# Mutating an antibody Fv against Xanthomonas filamentous hemagglutinin

Target, filamentous hemagglutinin from Xanthomonas: MPTARFVQGVIAGADVGITAGNLLNQGRISGTGAVSLEARNDLLNQGQIQGRDVALVAGNNLVSEASM

Starting Fv, numbered sequentially along each chain: VH: EVQLVESGPALVKPTQTLTLTCSFSGFSLSTSGIHVSWIRQPPGKALEWLALILDGGGWRYITYSSSLKTRLTISKDTSKSQVVLTMTNMDPVDTATYYCARVRFTGRMSETPLVLWGRGTLVTVSS VL: QPVLTQPPSASGTPGQRVTISCSGSSSNIGRKYVSWYQQVPGTAPKLLIYGNSNRPSGVPDRFSGSKSATSASLAISGLQSEDEADYYCAAWDNSVTNTLVFGGGTKLTVL

Backbone model:
């Protein structure tokens, strides 16, 4: 599990799971089913997250600067 | 005006599972998001935070009290504007008034005041 | 023991200024926003201050909040008999996981 994950492009799939120490999304994360994003510390979203069931976990802070 | 109403049993026996529902009344559901926190207060004692759910209609964020997390589940009833709290293995020390409160979320978790509280419901745990 | 420490009681006379302290740590007040809640006996708590110093609509301007380092303070000027209540500070804490914590509460008596 990486200490940081930075998404700038497109991650798409049926189910999408991302786990990191800190997670920054500036791109598009899209699932046709479940999308699960887990940050041990901070989850910062500046892009799009789309799915049938989108679950977010942050051990410190969740910050959303874009439409989710 | 918007009001939150807690509902559930007034009396629970030790070891049973408590289920509480937080309902909104006097409320038009034309707005986004259901953001709710549960808090309890034993008689004559301090407020104790239990759980929080942020539900934006297309995403959710959930966090629990560290000491109680193995006993707690918070969820949104998708068919209703209701939030449900379940607490397993009740004990007499869990006797308290349980509150639900509306959370204001404007994009940052650290700025999530409890802007509107229900009147609370007393749950007594006794054999 | 509460993570946030408040004096268990405070008192003042009508018209005076009273302050209630809330002492925390770098994992909460030091890096997170503070809210204050008022609870009149027999009623549910009510939001009084958020974001360290902001008053929601309907809260009189004689209530003010501040924060310095790892401590926060609620000040009540022009004290009135209806201010007799319990007061709680709250902040997020990330020492273990991200959780909301309350102070132990301060019972304010108006003489």
């Amino acid at each position: 599990m990486p200490t940081a994950r930075f998404v700038q492009g497109v991650i798409a799939g049926a189910d999408v799971g991302i786990t990191a120490g800190n997670l920054l999304n500036q791109g598009r994360i899209s699932g046709t089913g479940a999308v699960s994003l887990e940050a041990r510390n901070d989850l910062l979203n500046q892009g799009q997250i789309q799915g049938r069931d989108v679950a977010l976990v942050a051990g410190n802070n969740l910050v959303s600067e874009a439409s989710m | 005006e918007v009001q939150l109403v807690e509902s559930g049993p007034a009396l629970v026996k030790p070891t049973q599972t408590l289920t509480l529902t937080c309902s909104f009344s006097g409320f038009s559901l034309s707005t986004s998001g259901i953001h709710v926190s549960w808090i309890r207060q034993p008689p004559g004692k301090a407020l104790e935070w239990l759980a929080l759910i942020l539900d934006g209609g297309g995403w959710r964020y959930i966090t629990y009290s560290s000491s109680l997390k193995t006993r707690l589940t918070i969820s949104k009833d998708t068919s209703k504007s209701q939030v449900v709290l379940t607490m397993t293995n009740m004990d007499p020390v869990d006797t308290a008034t349980y509150y639900c409160a509306r959370v204001r979320f404007t994009g940052r978790m650290s700025e999530t005041p409890l802007v509107l509280w229900g009147r609370g419901t007393l749950v007594t745990v006794s054999s | 023991q509460p993570v946030l420490t408040q004096p268990p009681s405070a008192s003042g006379t009508p018209g005076q200024r009273v302050t209630i302290s809330c002492s925390g740590s770098s994992s909460n007040i030091g890096r997170k926003y503070v809210s204050w809640y008022q609870q009149v006996p027999g009623t549910a708590p009510k939001l009084l201050i958020y974001g360290n110093s902001n008053r929601p609509s309907g809260v009189p301007d004689r209530f003010s909040g501040s924060k310095s380092a790892t401590s926060a303070s609620l000040a009540i000027s022009g004290l009135q008999s209806e201010d007799e209540a319990d007061y709680y500070c709250a902040a997020w804490d990330n020492s273990v996981t991200n959780t909301l914590v309350f102070g132990g509460g301060t019972k304010l008596t108006v003489l």

No measurement stands behind what follows: structures and outcomes alike were predicted.

## Trial 1: VH R60K and S110D

In CDR-H2, VH R60 formed a salt bridge with target D53, leaned on A55 and made backbone hydrogen bonds with V54 and L56. In CDR-H3, the backbone of VH S110 bonded to target N61.

The pair was predicted to improve binding and became the parent. K60 kept only its backbone bonds, while D110 added a side-chain hydrogen bond and packing with target N61. VL contacts around target G59 and N60 also shifted. The closer hold on N61 probably outweighed the lost salt bridge.

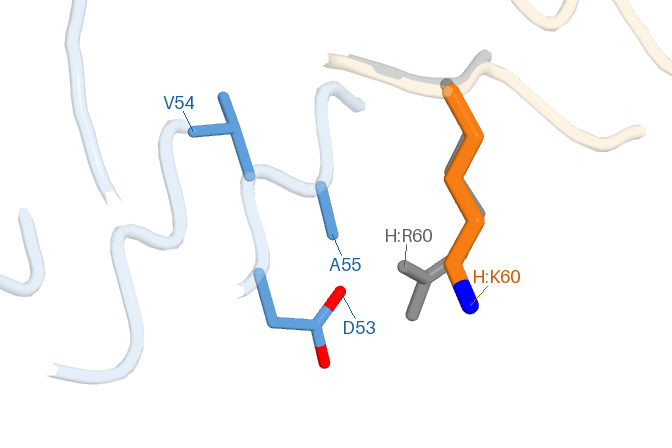
VH R60K, with the old side chain in gray, the new in orange, and target D53, V54 and A55 in blue. In every panel, a dashed line is a polar contact in that particular model; the text counts only contacts that most of the models share.

## Trial 2: VH K60R and E111L

VH K60 held target V54 and L56 by backbone alone, and VH E111 in CDR-H3 had no lasting contact.

These mutations were expected to enhance affinity, and both were kept. Arginine recovered its contacts with target D53 and A55, and VL N94 regained packing on target N60. L111 made no stable contact, so arginine's broad guanidinium group pairing with aspartate seemed the likelier explanation, though the two effects were not separated.

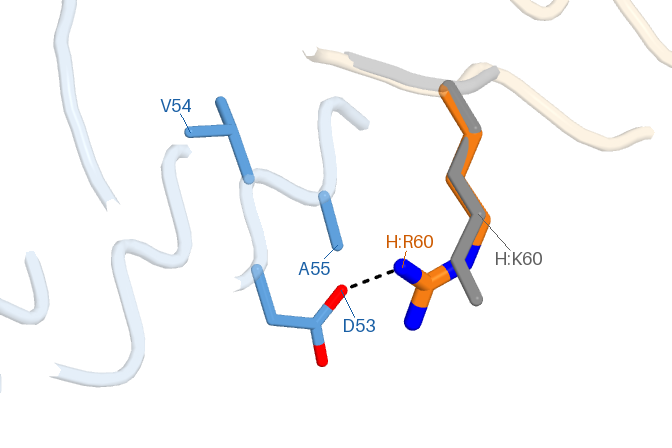
VH K60R beside target D53, V54 and A55.

## Trial 3: VH G107M and R108T

In CDR-H3, VH G107 paired its backbone with target S64, and VH R108 rested against target V63.

By the model, the variant was far less likely to bind. No reliable pose emerged. Replacing flexible glycine and placing a β-branched residue next door may have disturbed the loop's fit along the target strand.

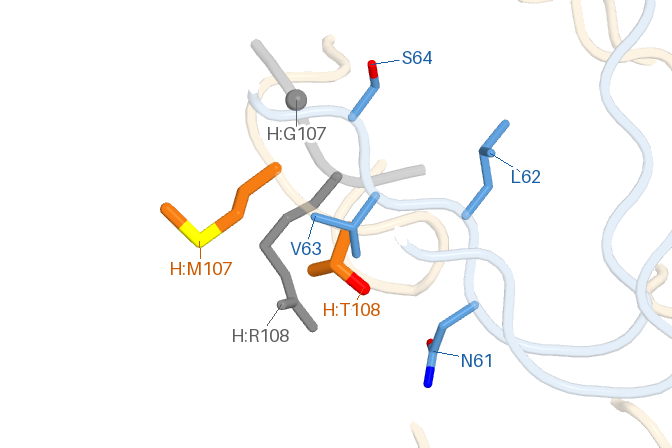
VH G107M and R108T along target N61, L62, V63 and S64.

## Trial 4: VH R60K, M109L and D110R

VH R60 supplied the salt bridge to target D53. VH M109 gripped target L62 through backbone and side chain, and both it and VH D110 bonded to target N61.

The combination was predicted to impair binding severely and could not be placed with confidence. Lysine at VH 60 had been tolerated earlier, which cast suspicion on the branched leucine or the charge reversal beside N61.

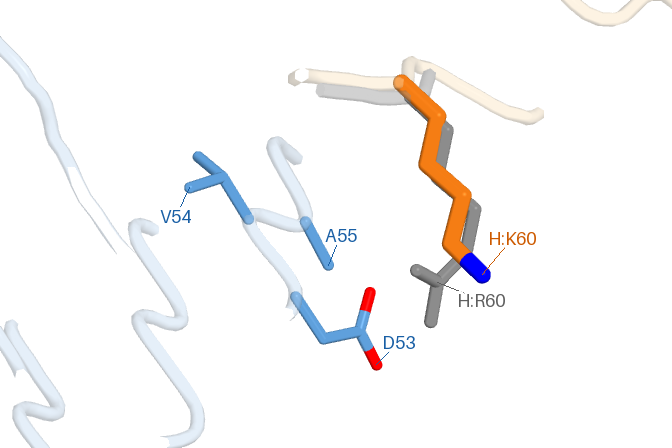
VH R60K near target D53, V54 and A55.

## Trial 5: VH D55N and G58V

Both sites lay in CDR-H2, where VH D55 had no persistent contact and VH G58 only grazed target V54.

This design was more likely to bind, by the model, and took over as parent. V58 gained a backbone hydrogen bond with target V54, while N55 remained unengaged. Valine favors extended backbones and may have lengthened the strand pairing, although removing aspartate's charge could also have helped.

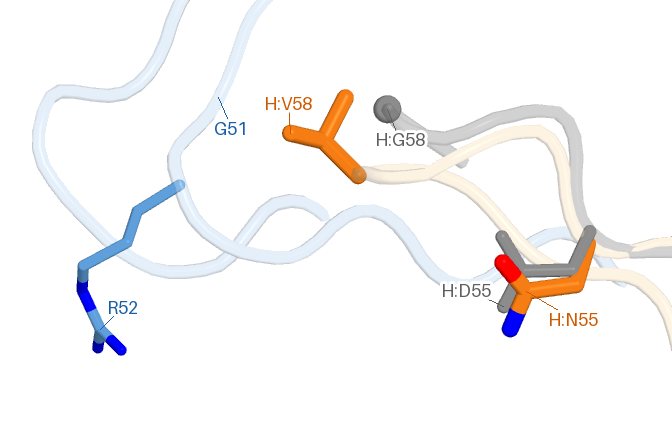
VH G58V and D55N with target G51 and R52.

## Trial 6: VH Y61F and R108L

VH Y61 in CDR-H2 lay against target A58 and L62, and VH R108 against target V63.

The mutations were expected to reduce affinity sharply. F61 touched target V57 instead, and L108 merely brushed L62. VH D110 lost part of its hold on target N61, and VL K32 lost its bond to target N60. Such scattered losses suggested that the interface had shifted.

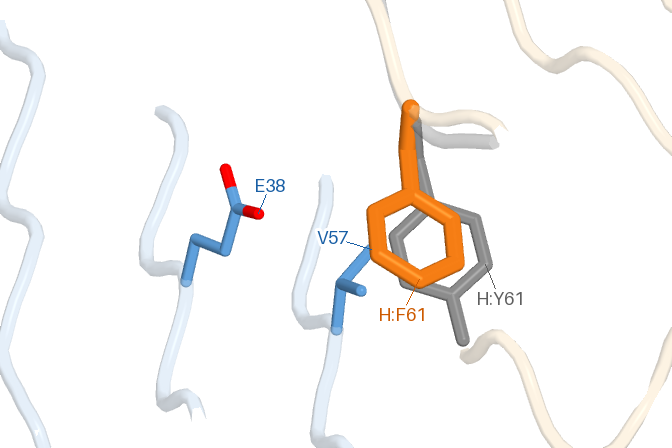
VH Y61F near target E38 and V57, with the old binder laid onto the new pose.

## Trial 7: VH D110W and VL N98P

VH D110 engaged target N61, while VL N98 in CDR-L3 packed against target N60 and bonded to its backbone.

Binding was predicted to be greatly impaired, with no dependable pose. Tryptophan may have been too bulky for this polar spot, and proline may have distorted the VL loop.

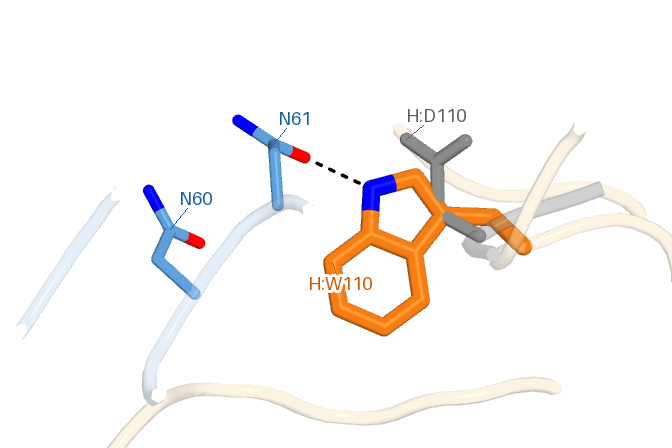
VH D110W beside target N60 and N61.

## Trial 8: VH G107L and VL N98R

In the parent, VH G107 bonded to the backbone of target S64, and VL N98 to that of target N60.

The model made this variant much less likely to bind. Yet L107 kept its bond and added packing on target V63 and E65, while R98 bonded to the backbone of target A58, G59 and N60. VL N94 lost its packing on N60, but the contacts did not explain so large a drop.

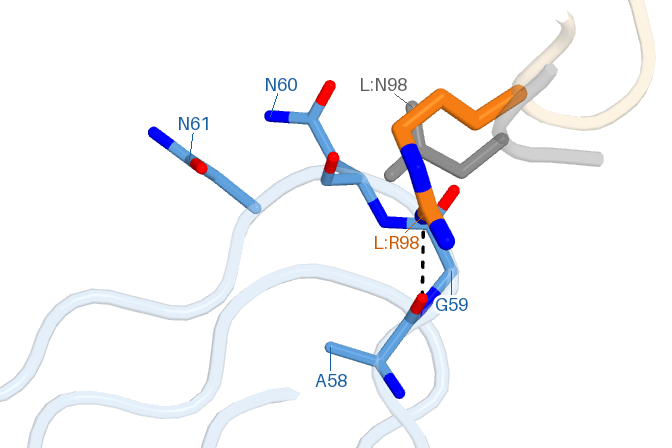
VL N98R with target A58, G59, N60 and N61.

## Trial 9: VH M109F and VL K32S

VH M109 sat against target L62, and VL K32 in CDR-L1 hydrogen-bonded to target N60.

Together the mutations were expected to reduce affinity greatly, and the binding geometry was left uncertain. A rigid ring might not fit where flexible methionine did, and serine was possibly too short to reach N60.

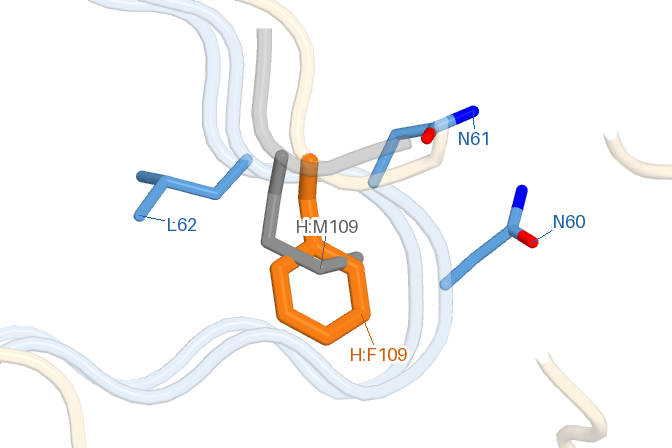
VH M109F near target N60, N61 and L62.

## Trial 10: VH W59S and VL T97Q

VH W59 in CDR-H2 covered target V54, L56 and M68. VL T97 in CDR-L3 only skimmed target G59.

This pair was predicted to impair binding heavily. S59 still touched the same residues, and Q97 had no consistent contact. Small, polar serine would bury much less of that hydrophobic patch than tryptophan, making it the more plausible cause.

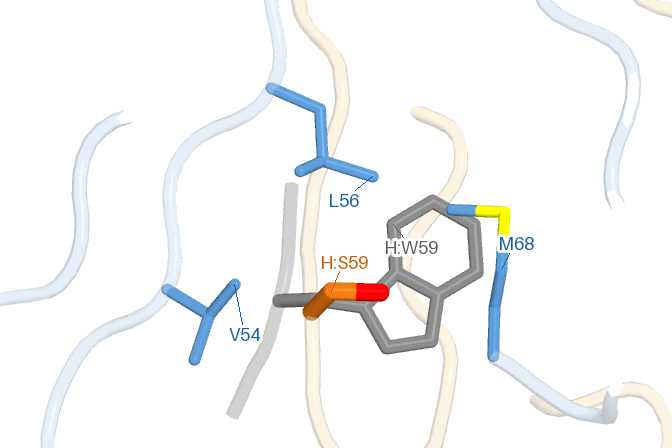
VH W59S against target V54, L56 and M68.

## Trial 11: VH R60F and D110N

VH R60 paired with the charge of target D53, and VH D110 hydrogen-bonded to target N61.

With both charges removed, the Fv was far less likely to bind, by the model. F60 kept the backbone bonds and lay against target V54 and A55, but could form no salt bridge. N110 stayed against target N61, its side chain bonding to the N60 backbone instead. Since K60 had managed without the bridge, losing the charges themselves or redirecting that bond may have mattered too.

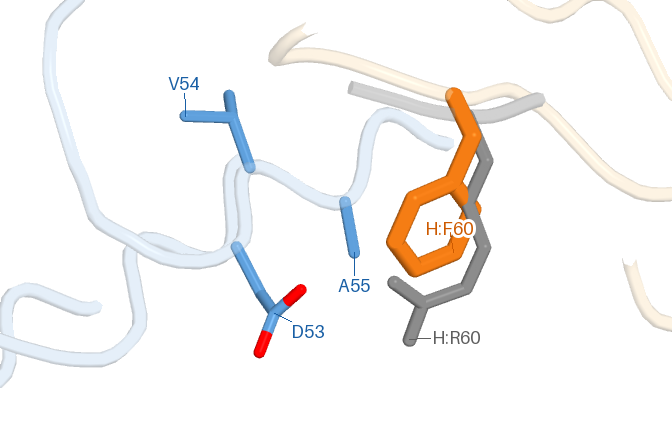
VH R60F beside target D53, V54 and A55.

## Trial 12: VH G107N and VL K32R

VH G107 contributed a backbone bond to target S64, and VL K32 a hydrogen bond to target N60.

Affinity was expected to be much reduced. Both bonds survived, and R32 even gained packing and a bond to the N60 backbone, so the contacts offered no explanation. One possibility was that CDR-H3 needed glycine's conformational freedom.

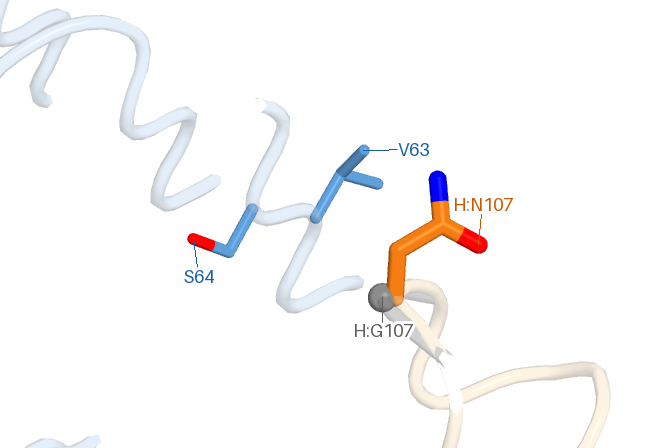
VH G107N next to target V63 and S64.

## Trial 13: VH V58L, VH R108I and VL N98S

VH V58 paired with the backbone of target V54, VH R108 touched target V63, and VL N98 held target N60.

The three mutations were predicted to impair binding badly. Without a trustworthy pose, the cause stayed open. Leucine's weaker preference for strands and the loss of arginine's long side chain were both candidates.

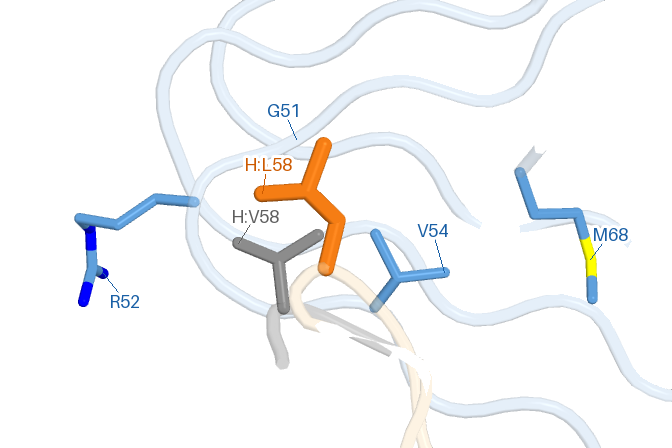
VH V58L near target G51, R52, V54 and M68, with the variant laid onto the parent's pose.

## Trial 14: VH I34V, VH Y61L and VL N98V

VH I34 in CDR-H1 had no regular target contact. VH Y61 met target A58 and L62, and VL N98 bonded to the backbone of target N60.

This set was expected to enhance affinity and became the parent. L61 settled against target L56 and L62, and VH F105 in CDR-H3 also gained contact with L62. V98 gave up the hydrogen bond but packed against target G59 and N60. A better-fitting hydrophobic cluster was a plausible reason, though no single mutation could be credited.

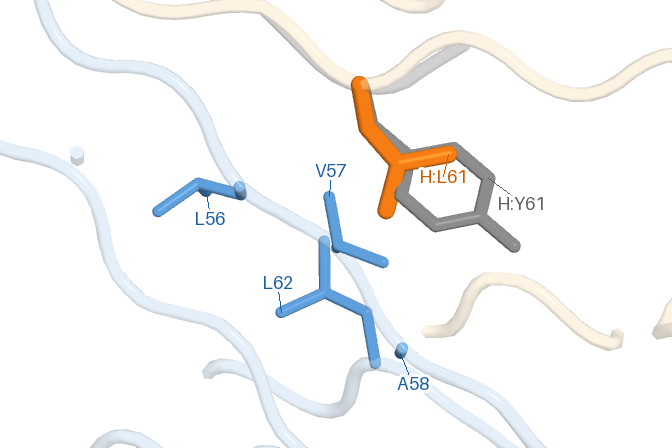
VH Y61L among target L56, V57, A58 and L62.

## Trial 15: VH G56Q, R60T and L61D

In CDR-H2, VH G56 made no sustained contact, VH R60 bonded to target D53, V54 and L56, and VH L61 touched target L56 and L62.

By the model, the result was much less likely to bind, and it had no convincing pose. Placing a carboxylate against two leucines was probably costly, and threonine could not replace the salt bridge.

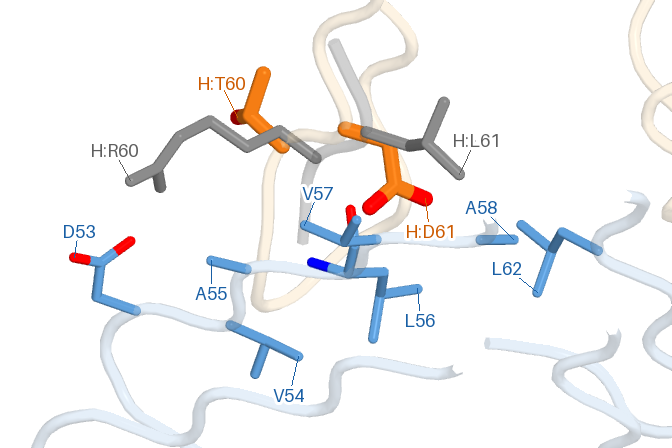
VH L61D and R60T near target D53 through A58 and L62, with the variant laid onto the parent's pose.

## The final design

The best design came from trial 14 and was predicted to improve binding greatly over the start. It carried VH I34V, D55N, G58V, Y61L, S110D and E111L, plus VL N98V.

Final sequence: VH: EVQLVESGPALVKPTQTLTLTCSFSGFSLSTSGVHVSWIRQPPGKALEWLALILNGGVWRLITYSSSLKTRLTISKDTSKSQVVLTMTNMDPVDTATYYCARVRFTGRMDLTPLVLWGRGTLVTVSS VL: QPVLTQPPSASGTPGQRVTISCSGSSSNIGRKYVSWYQQVPGTAPKLLIYGNSNRPSGVPDRFSGSKSATSASLAISGLQSEDEADYYCAAWDNSVTVTLVFGGGTKLTVL

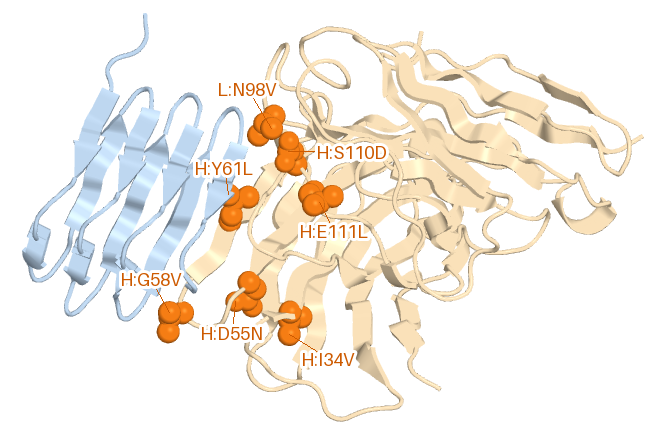
The final complex, with the target in pale blue, the binder in pale orange and side chains that differ from the start as orange spheres.

## What the predictions favored

The predictions favored backbone pairing with two target strands: VH V58 and R60 with target V54 and L56, and VH G107 and M109 with target S64 and L62. Hydrophobic side chains at VH W59, L61, F105 and M109 covered target V54, L56, L62 and M68, while VH R108 lay on V63.

Polar target residues were best matched by VH R60 for D53, VH D110 for N61, and VL K32 and N94 for N60. A compact valine sufficed at VL 98.

Changes to avoid included shrinking VH W59, putting a charge at VH 61, adding bulk at VH 110, and replacing VH G107, R108, M109 or VL K32. Each was tested only alongside other mutations, so these warnings remained inferences. Extra contacts alone did not guarantee better predicted binding.